Shaping a minibinder against HFX_0396

A methionine lies at the end of a helix on UPF0146 protein HFX_0396, from Halobacteria, with a valine, a threonine, a histidine and several acidic side chains nearby. This surface is the target of a 73-residue minibinder. All structures and effects on binding described here come from computational prediction, not from laboratory measurement.

Target sequence: MRDSLRDALVTRLMGYERVVEVGIGRKPAVAAELAEHGVEVVAVDVHDFPVPEDVQFVHDDVFARVDSSEPGPYEAVDAIYALNIPVELHRPTARIARRVGADFLFTTLGYDEPSIPVSRESLPGDTLFVADDSARDRGRGRGLDRSQE

Starting binder: QKTKTIIIKIPMKNKKPKVVKRALDYILKLIKRQAGGRKLLSLNIKLVRQKKNGKTIYVLEAEAIIDDDDDDQ

In silico complex, binder last:
Amino acid sequence: MRDSLRDALVTRLMGYERVVEVGIGRKPAVAAELAEHGVEVVAVDVHDFPVPEDVQFVHDDVFARVDSSEPGPYEAVDAIYALNIPVELHRPTARIARRVGADFLFTTLGYDEPSIPVSRESLPGDTLFVADDSARDRGRGRGLDRSQE
Amino acid sequence: QKTKTIIIKIPMKNKKPKVVKRALDYILKLIKRQAGGRKLLSLNIKLVRQKKNGKTIYVLEAEAIIDDDDDDQ
């Protein structure tokens, strides 16, 4: 990860108290910087990866978690973020975030389009997508039925 | 005089003292890194309150002016 992209992501996430990274993989630089500055960071993945000393690792599957009534590692978090998230995880991760009242921020694999309502923020050489239910709601007028108007 | 402007904005979910202090410490770290040993001429930090989706958020905004004059070579 380039330093400018890492710094932009850390800057965007630094204002949270407790966060979960989904699919940390072999790229712990953002989580490491956040934890170094005192953000509580939990890394979630289905494969075992080494994580920074100050980051907690939890083996958890987003697909199983979204079908569970238990919040698991997502309990009481301010935000869930994912870097290069596969498109099939957009909706289930967004559902987890909504259930626990967390923000959901992510970058996509390749040129994948978000499969959920988002707002877009610029990053150095990338785009940060932020789950945003109001983007879906912009087309709904108050009390207006589009089929009648 | 030749100067460089550094702008850093950290959105925060709340303004609890520990969150503001952490964000401020990180802002200062970034300014120091980007200044690369050049002199800090001015630093302005402000807390801006915004509403997003019916929720109040806070943005800690910093503007640093750095001396970028080649006379220090």

The binder lays its helix across target Thr11, Met14 and His37, while its first strand and the following loop run past target Arg12, Gly15 and Glu17. Each candidate is made from the working design, meaning the best sequence so far. Residues belong to the binder unless marked as the target's.

The first candidate carries Y26F. Tyr26, on the helix, rests against target Val10, Thr11, Met14, Glu33 and His37 and hydrogen-bonds to the backbone of target Asp7. Relative to the starting design, the mutation is predicted to be roughly neutral for binding. Phenylalanine loses the hydrogen bond but keeps the packing, which suggests that the hydroxyl adds little. The starting design is retained.

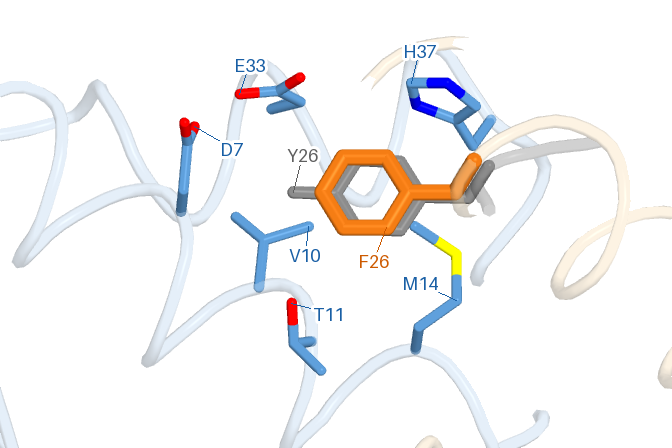
Y26F near target Asp7, Val10, Thr11, Met14, Glu33 and His37, with the old side chain gray, the new one orange and target residues blue. Each close-up shows one of several predicted models, with close polar atoms joined by dashes; the description keeps to bonds found in a majority of the models.

In K16R/A23T/N53H, the residues replaced are Lys16, which forms a salt bridge from its loop to target Glu17, helical Ala23, which grazes target Met14, and Asn53, in a loop just reaching target Asp132 and Ser134. Once these mutations are made, the binder is expected to grip more loosely. The new side chains make much the same contacts, but elsewhere Lys13 loses its salt bridge to target Asp78, and Ile10 shifts from target Met14 to Thr11. The cost may be indirect, and no single mutation can be blamed. None is kept.

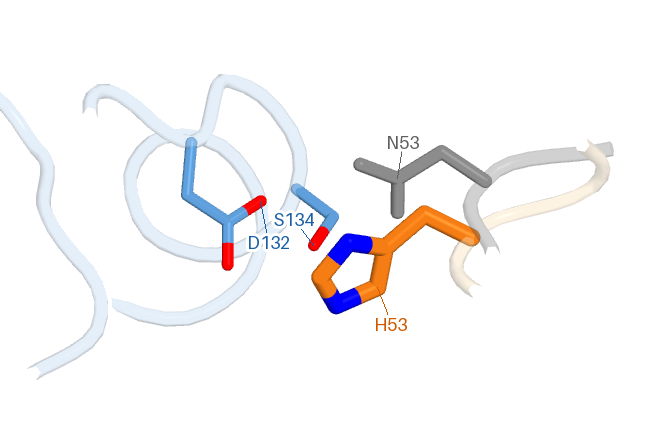
N53H beside target Asp132 and Ser134.

Y26F/R33K/N53H combines the changes at Tyr26 and Asn53 with one at Arg33, a helix residue that pairs with target Asp7 but lies near the like charge of target Arg6. Applied to this binder, the set is predicted to benefit binding. Phe26 sits on target Val10, Thr11, Met14 and His37. Lys33, still near target Arg6, pairs with target Asp3 as well as Asp7, and His53 settles against target Asp132. Either added contact could help, but their effects are not separated. This becomes the working design.

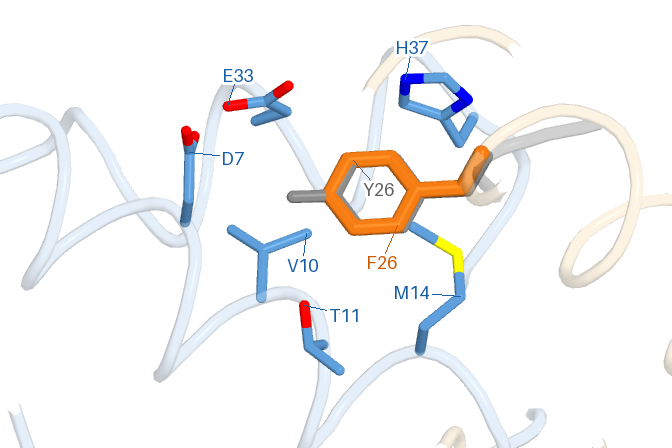
Y26F among target Asp7, Val10, Thr11, Met14, Glu33 and His37.

Next under evaluation is L30R, a helical turn beyond Phe26, where leucine leans on target Asp7. The result is modelled as a tighter binder than the working design. Arginine keeps that packing, hydrogen-bonds to target Thr11 and the backbone of target Asp7, and forms a salt bridge with target Glu33. Its long stem and charged tip probably suit this polar, acidic patch better than a hydrocarbon does. Farther off, Lys13 trades a backbone hydrogen bond with target Gly15 for bonds to the backbone of target Asp78 and Gly101. L30R joins the working design.

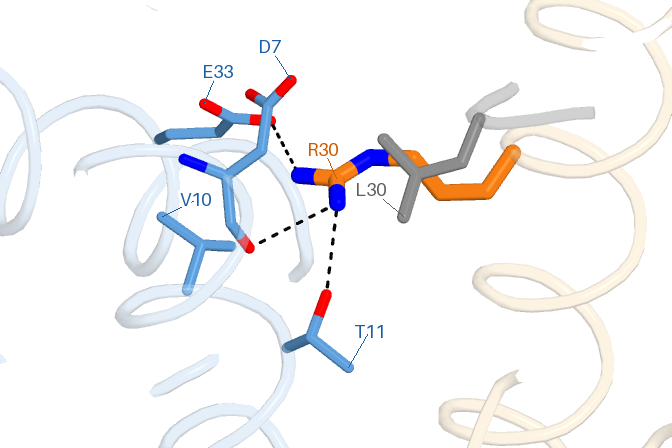
L30R with target Asp7, Val10, Thr11 and Glu33.

K9E/V19L/V20I alters the first strand, where Lys9 brushes target Thr11, and the start of the helix, where Val19 rests on target Glu17 and Val20 has no lasting contact. Compared with the working design, it is predicted to reduce affinity sharply. Glu9 and Ile20 gain no partners, while Leu19 moves to target Gly15 and Lys13 loses its bonds to the backbone of target Asp78 and Gly101. A shifted loop may be responsible, although this candidate alone cannot assign the cause. It is set aside.

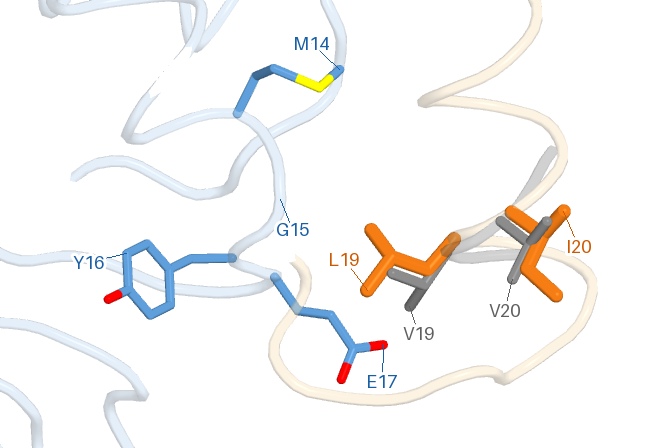
V19L and V20I near target Met14, Gly15, Tyr16 and Glu17.

L28K replaces a helix leucine that makes no regular contact with the target. The mutation is likely, by prediction, to be neutral for binding. Lysine finds no partner either, so its charge presumably has little to act on. Leu28 stays.

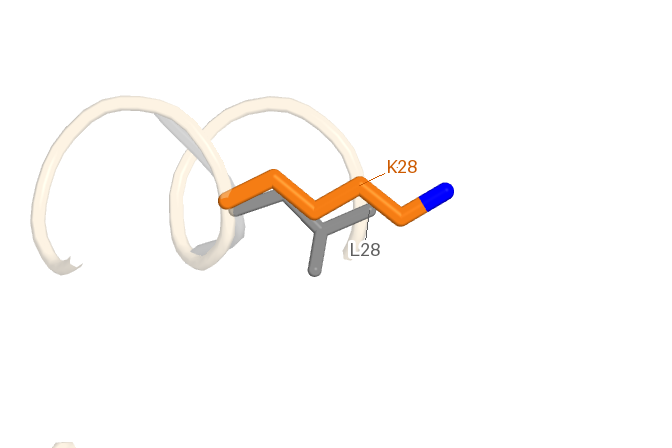
L28K, with no target residue close enough to be drawn.

K16M/K18I/K52T removes Lys16, paired with target Glu17, Lys18, unengaged on the helix, and Lys52, which now reaches from the second strand to target Glu121. With these mutations, the binder is expected to hold the target far more loosely. None of the replacements engages the target, and His53 loses hold of target Asp132. Stripping positive charge from a binder facing acidic residues is a plausible cause, though each lysine's share is unknown. The lysines are retained.

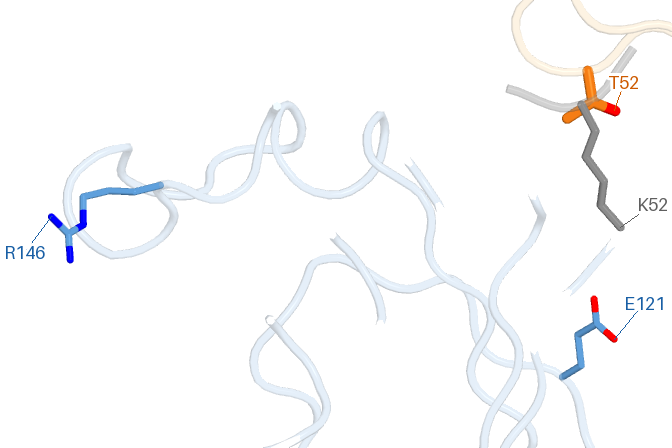
K52T with target Glu121 and Arg146.

V19L now comes alone, enlarging the valine that lies against target Glu17. In this binder it is predicted to be detrimental to binding. Leucine again moves to target Gly15. Lys13 gives up the backbone of target Asp78 and Gly101 and a salt bridge with target Asp103, turning to the backbone of target Gly15 and the charge of target Asp78. The extra bulk seems to reseat the neighboring loop less favorably, and Val19 stays.

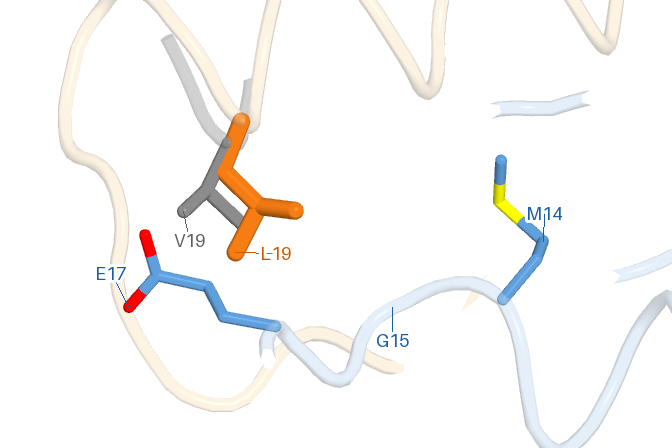
V19L beside target Met14, Gly15 and Glu17.

R30L/H53N/Q73N restores two starting residues and alters the free chain end. Arg30 engages target Asp7, Thr11 and Glu33, while His53 lies against target Asp132 and hydrogen-bonds to it and to target Ser134. The computed effect is a looser hold. Leu30 keeps only the packing on target Asp7, and Asn53 keeps the hydrogen bonds without the packing. Given the earlier result for L30R alone, the lost arginine probably explains at least part of the decline. The working design stands.

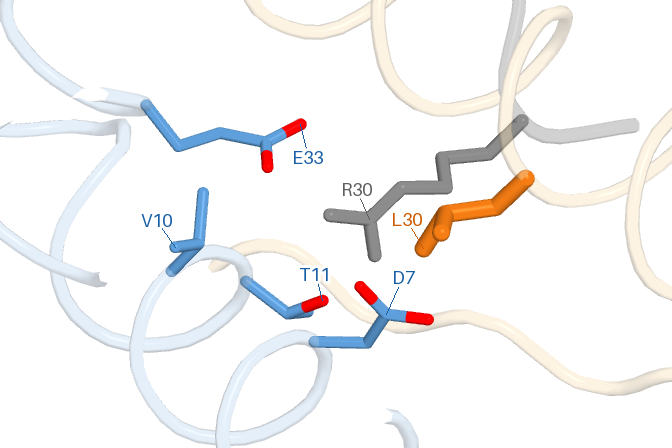
R30L with target Asp7, Val10, Thr11 and Glu33.

K9E is evaluated by itself, reversing the charge of the strand residue that skims target Thr11. The resulting binder is predicted to be about as tight as the working design. Glutamate makes the same glancing contact, so charge here appears unimportant, and the mutation is not adopted. The steeper fall of K9E/V19L/V20I than of V19L may therefore involve V20I or the combination, but the contacts do not show how.

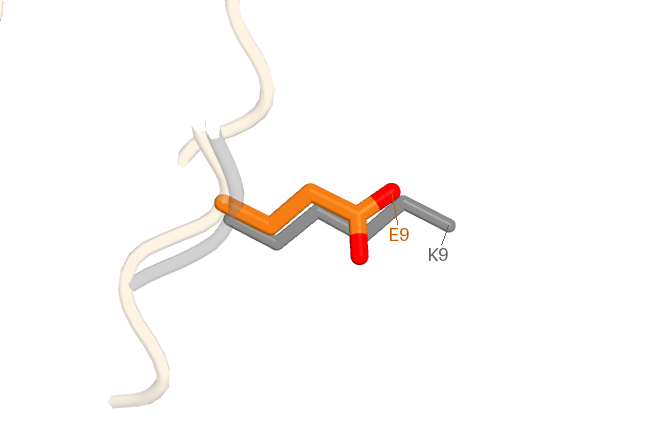
K9E, with no target residue near enough to appear.

M12Y/F26R/R30G changes Met12, on the strand against target Gly15, Phe26, over target Met14 and its neighbors, and Arg30, with its polar network. Against the working design, it is predicted to reduce affinity greatly. No reliable bound arrangement emerges, so new contacts cannot be read. Burying a charge in place of the ring and putting flexible glycine in a helix could both contribute. The candidate is dropped.

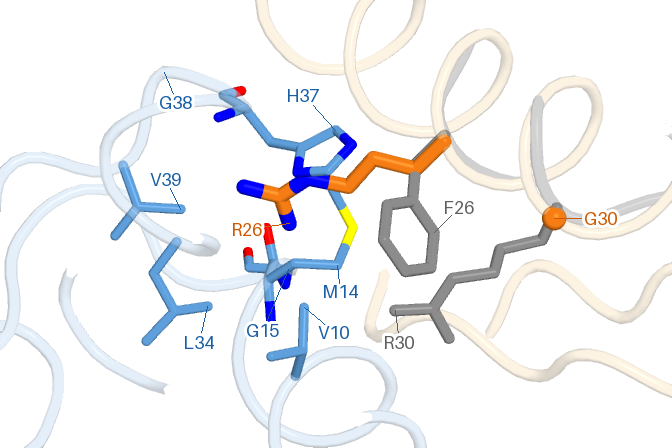
F26R and R30G overlaid on the working design's pose, near target Val10, Met14, Leu34 and His37.

F26V puts a small branched side chain in place of the ring covering target Val10, Thr11, Met14 and His37. Relative to the working design, it is expected to be highly detrimental to binding. The binder can no longer be placed on the target with confidence. Valine is nonpolar but probably too short to span the patch, and it is less suited to a helix. Phe26 remains.

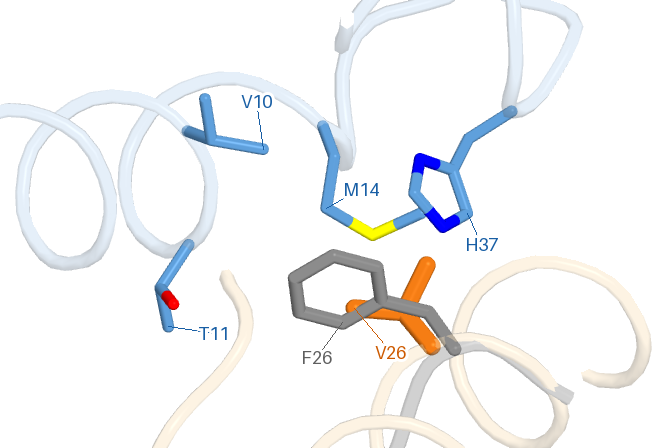
F26V overlaid on the working design's pose, with target Val10, Thr11, Met14 and His37.

F26H offers the same target patch a smaller, more polar ring. Once it is made, the binder is predicted to grip much more loosely. Histidine touches target Thr11 and Met14 and hydrogen-bonds to the threonine, but no longer packs against target Val10 or His37, and Lys13 rearranges. The new bond apparently cannot replace broad nonpolar contact. The mutation is not kept.

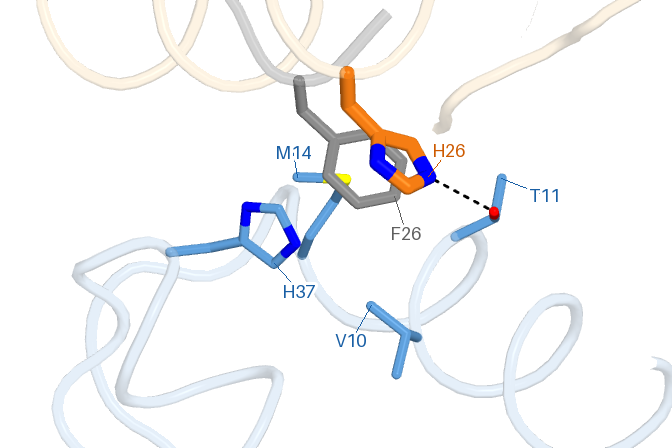
F26H with target Val10, Thr11, Met14 and His37.

I10M/K13R/K16E concerns the first strand and its loop. Ile10 lies on target Thr11 and Met14, and Lys16 pairs with target Glu17. Lys13 nestles against target Tyr16 and Asp78, reaching target Gly101 and Asp103. Together the mutations are predicted to harm binding severely. Met10 shifts to target Met14 and Gly15, Arg13 switches its salt bridge from target Asp103 to Asp78, and Glu16 disengages. Repulsion between Glu16 and target Glu17 is a reasonable suspect, though it is not isolated. The working design is unchanged.

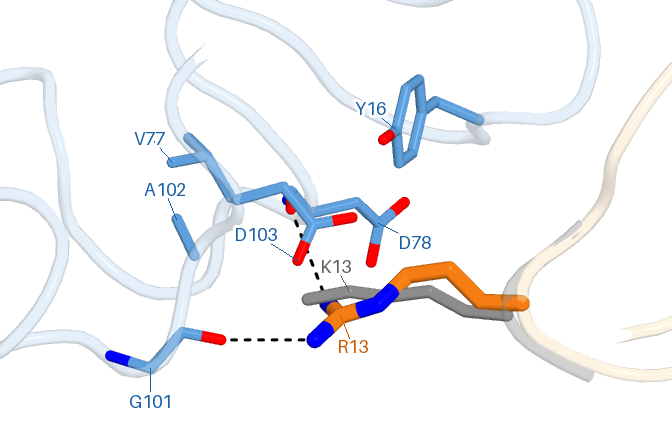
K13R among target Tyr16, Asp78, Gly101 and Asp103.

F26L replaces the ring on target Val10, Thr11, Met14 and His37 with a sizable aliphatic group. The modelled hold on the target is far looser. No dependable pose is found. Since leucine is both hydrophobic and comfortable in helices, the result suggests that the patch needs the reach and flat face shared by phenylalanine and tyrosine. Phe26 is retained.

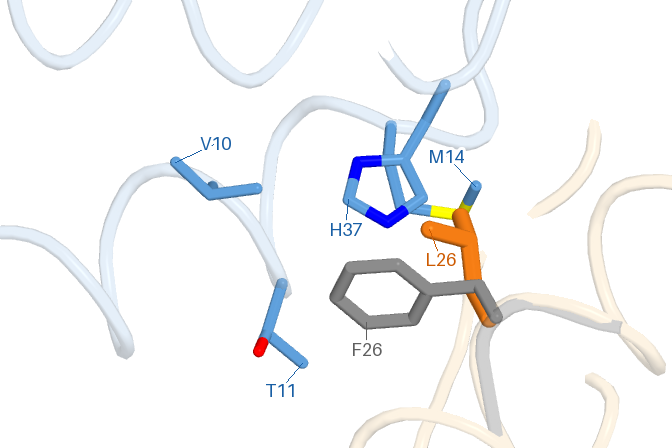
F26L overlaid on the working design's pose, with target Val10, Thr11, Met14 and His37.

M12R/K13R/R22E alters Met12 at target Gly15, Lys13 in its niche by target Asp78, and Arg22 on the helix. Arg22 hydrogen-bonds to the backbone of target Met14 and Tyr16 and lies along target Met14, His37 and Gly38. The set is predicted to lower affinity steeply. Its placement is too uncertain to yield contacts. Glutamate cannot donate hydrogen bonds to backbone carbonyls as arginine does, which may matter, but the other mutations could share the blame. None is carried forward.

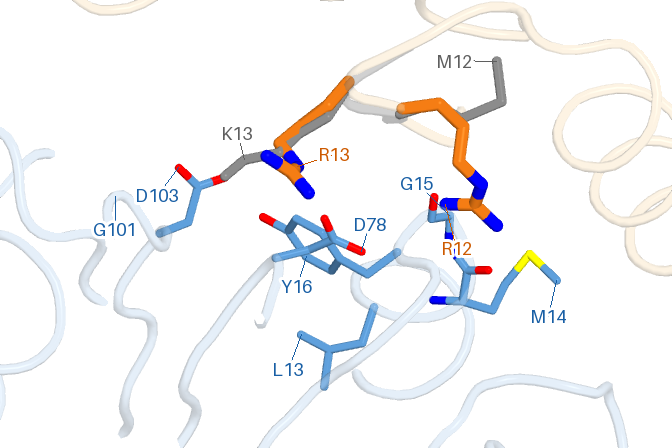
K13R and M12R overlaid on the working design's pose, near target Gly15, Tyr16, Asp78 and Asp103.

P11W replaces the strand proline that rests against target Arg12. Relative to the working design, it is expected to be detrimental to binding. Tryptophan keeps that contact, while His53 gains a hydrogen bond to target Ser119 and Lys55 a salt bridge to target Asp103. These contacts do not explain the loss, though proline's backbone rigidity may be useful here. Pro11 stays.

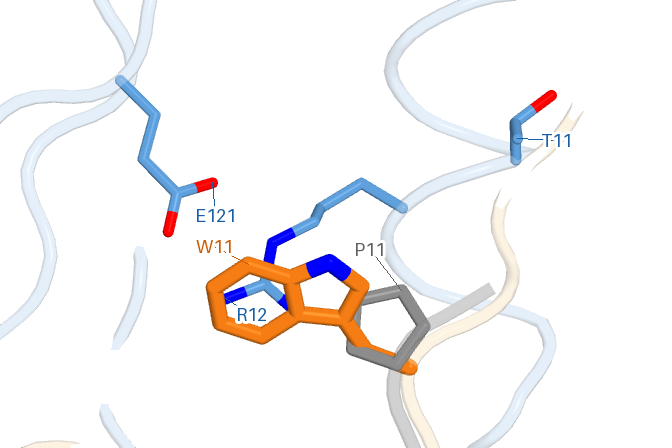
P11W beside target Thr11, Arg12 and Glu121.

K9R/K13R/F26A exchanges the lysines by target Thr11 and Asp78 for arginines and trims the ring over target Met14 to a methyl group. So changed, the binder is predicted to grip far more loosely. It takes up no trustworthy position on the target. Loss of the ring is the likeliest reason, judging from the single mutations at position 26, although the arginines may contribute. The candidate is discarded.

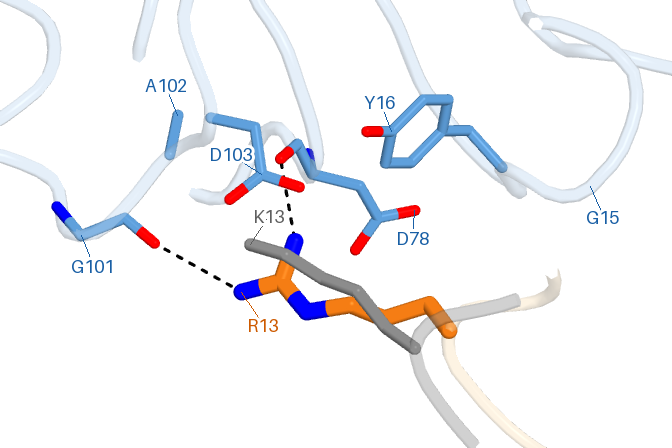
K13R with target Gly15, Tyr16, Asp78, Gly101, Ala102 and Asp103.

The best design overall carries Y26F/L30R/R33K/N53H. It is predicted to bind better than the starting binder, and its interface is modelled with confidence.

Final binder: QKTKTIIIKIPMKNKKPKVVKRALDFILKRIKKQAGGRKLLSLNIKLVRQKKHGKTIYVLEAEAIIDDDDDDQ

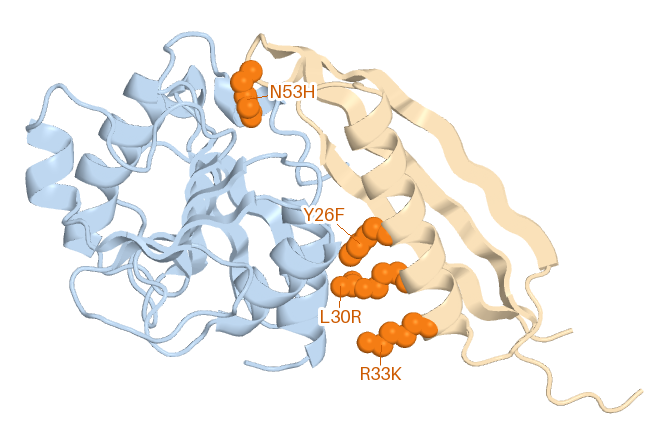
The final complex, with the target pale blue, the binder pale orange and side chains that differ from the start as orange spheres.

The predictions favor a helix that presents a broad, largely nonpolar aromatic ring at position 26 to target Val10, Thr11, Met14 and His37. Phenylalanine serves, as does tyrosine in the starting design. Arginines flank the ring: Arg30 reaches target Asp7, Thr11 and Glu33, and Arg22, whose role is not tested alone, bonds to the target backbone. Around this core, the favored design keeps a compact Val19 and a rigid Pro11, places Ile10 and Met12 by target Met14 and Gly15, and sets His53 against target Asp132. It also directs Lys13, Lys16 and Lys52 toward target Asp103, Glu17 and Glu121, respectively, although support for these charges comes from combined mutations.

The predictions argue against a small, aliphatic or strongly polar residue at position 26, leucine at 19 or 30, tryptophan at 11, and removing or reversing the positive charges that engage the target. Positions 9 and 28, which make little or no contact, tolerate the charge changes tried.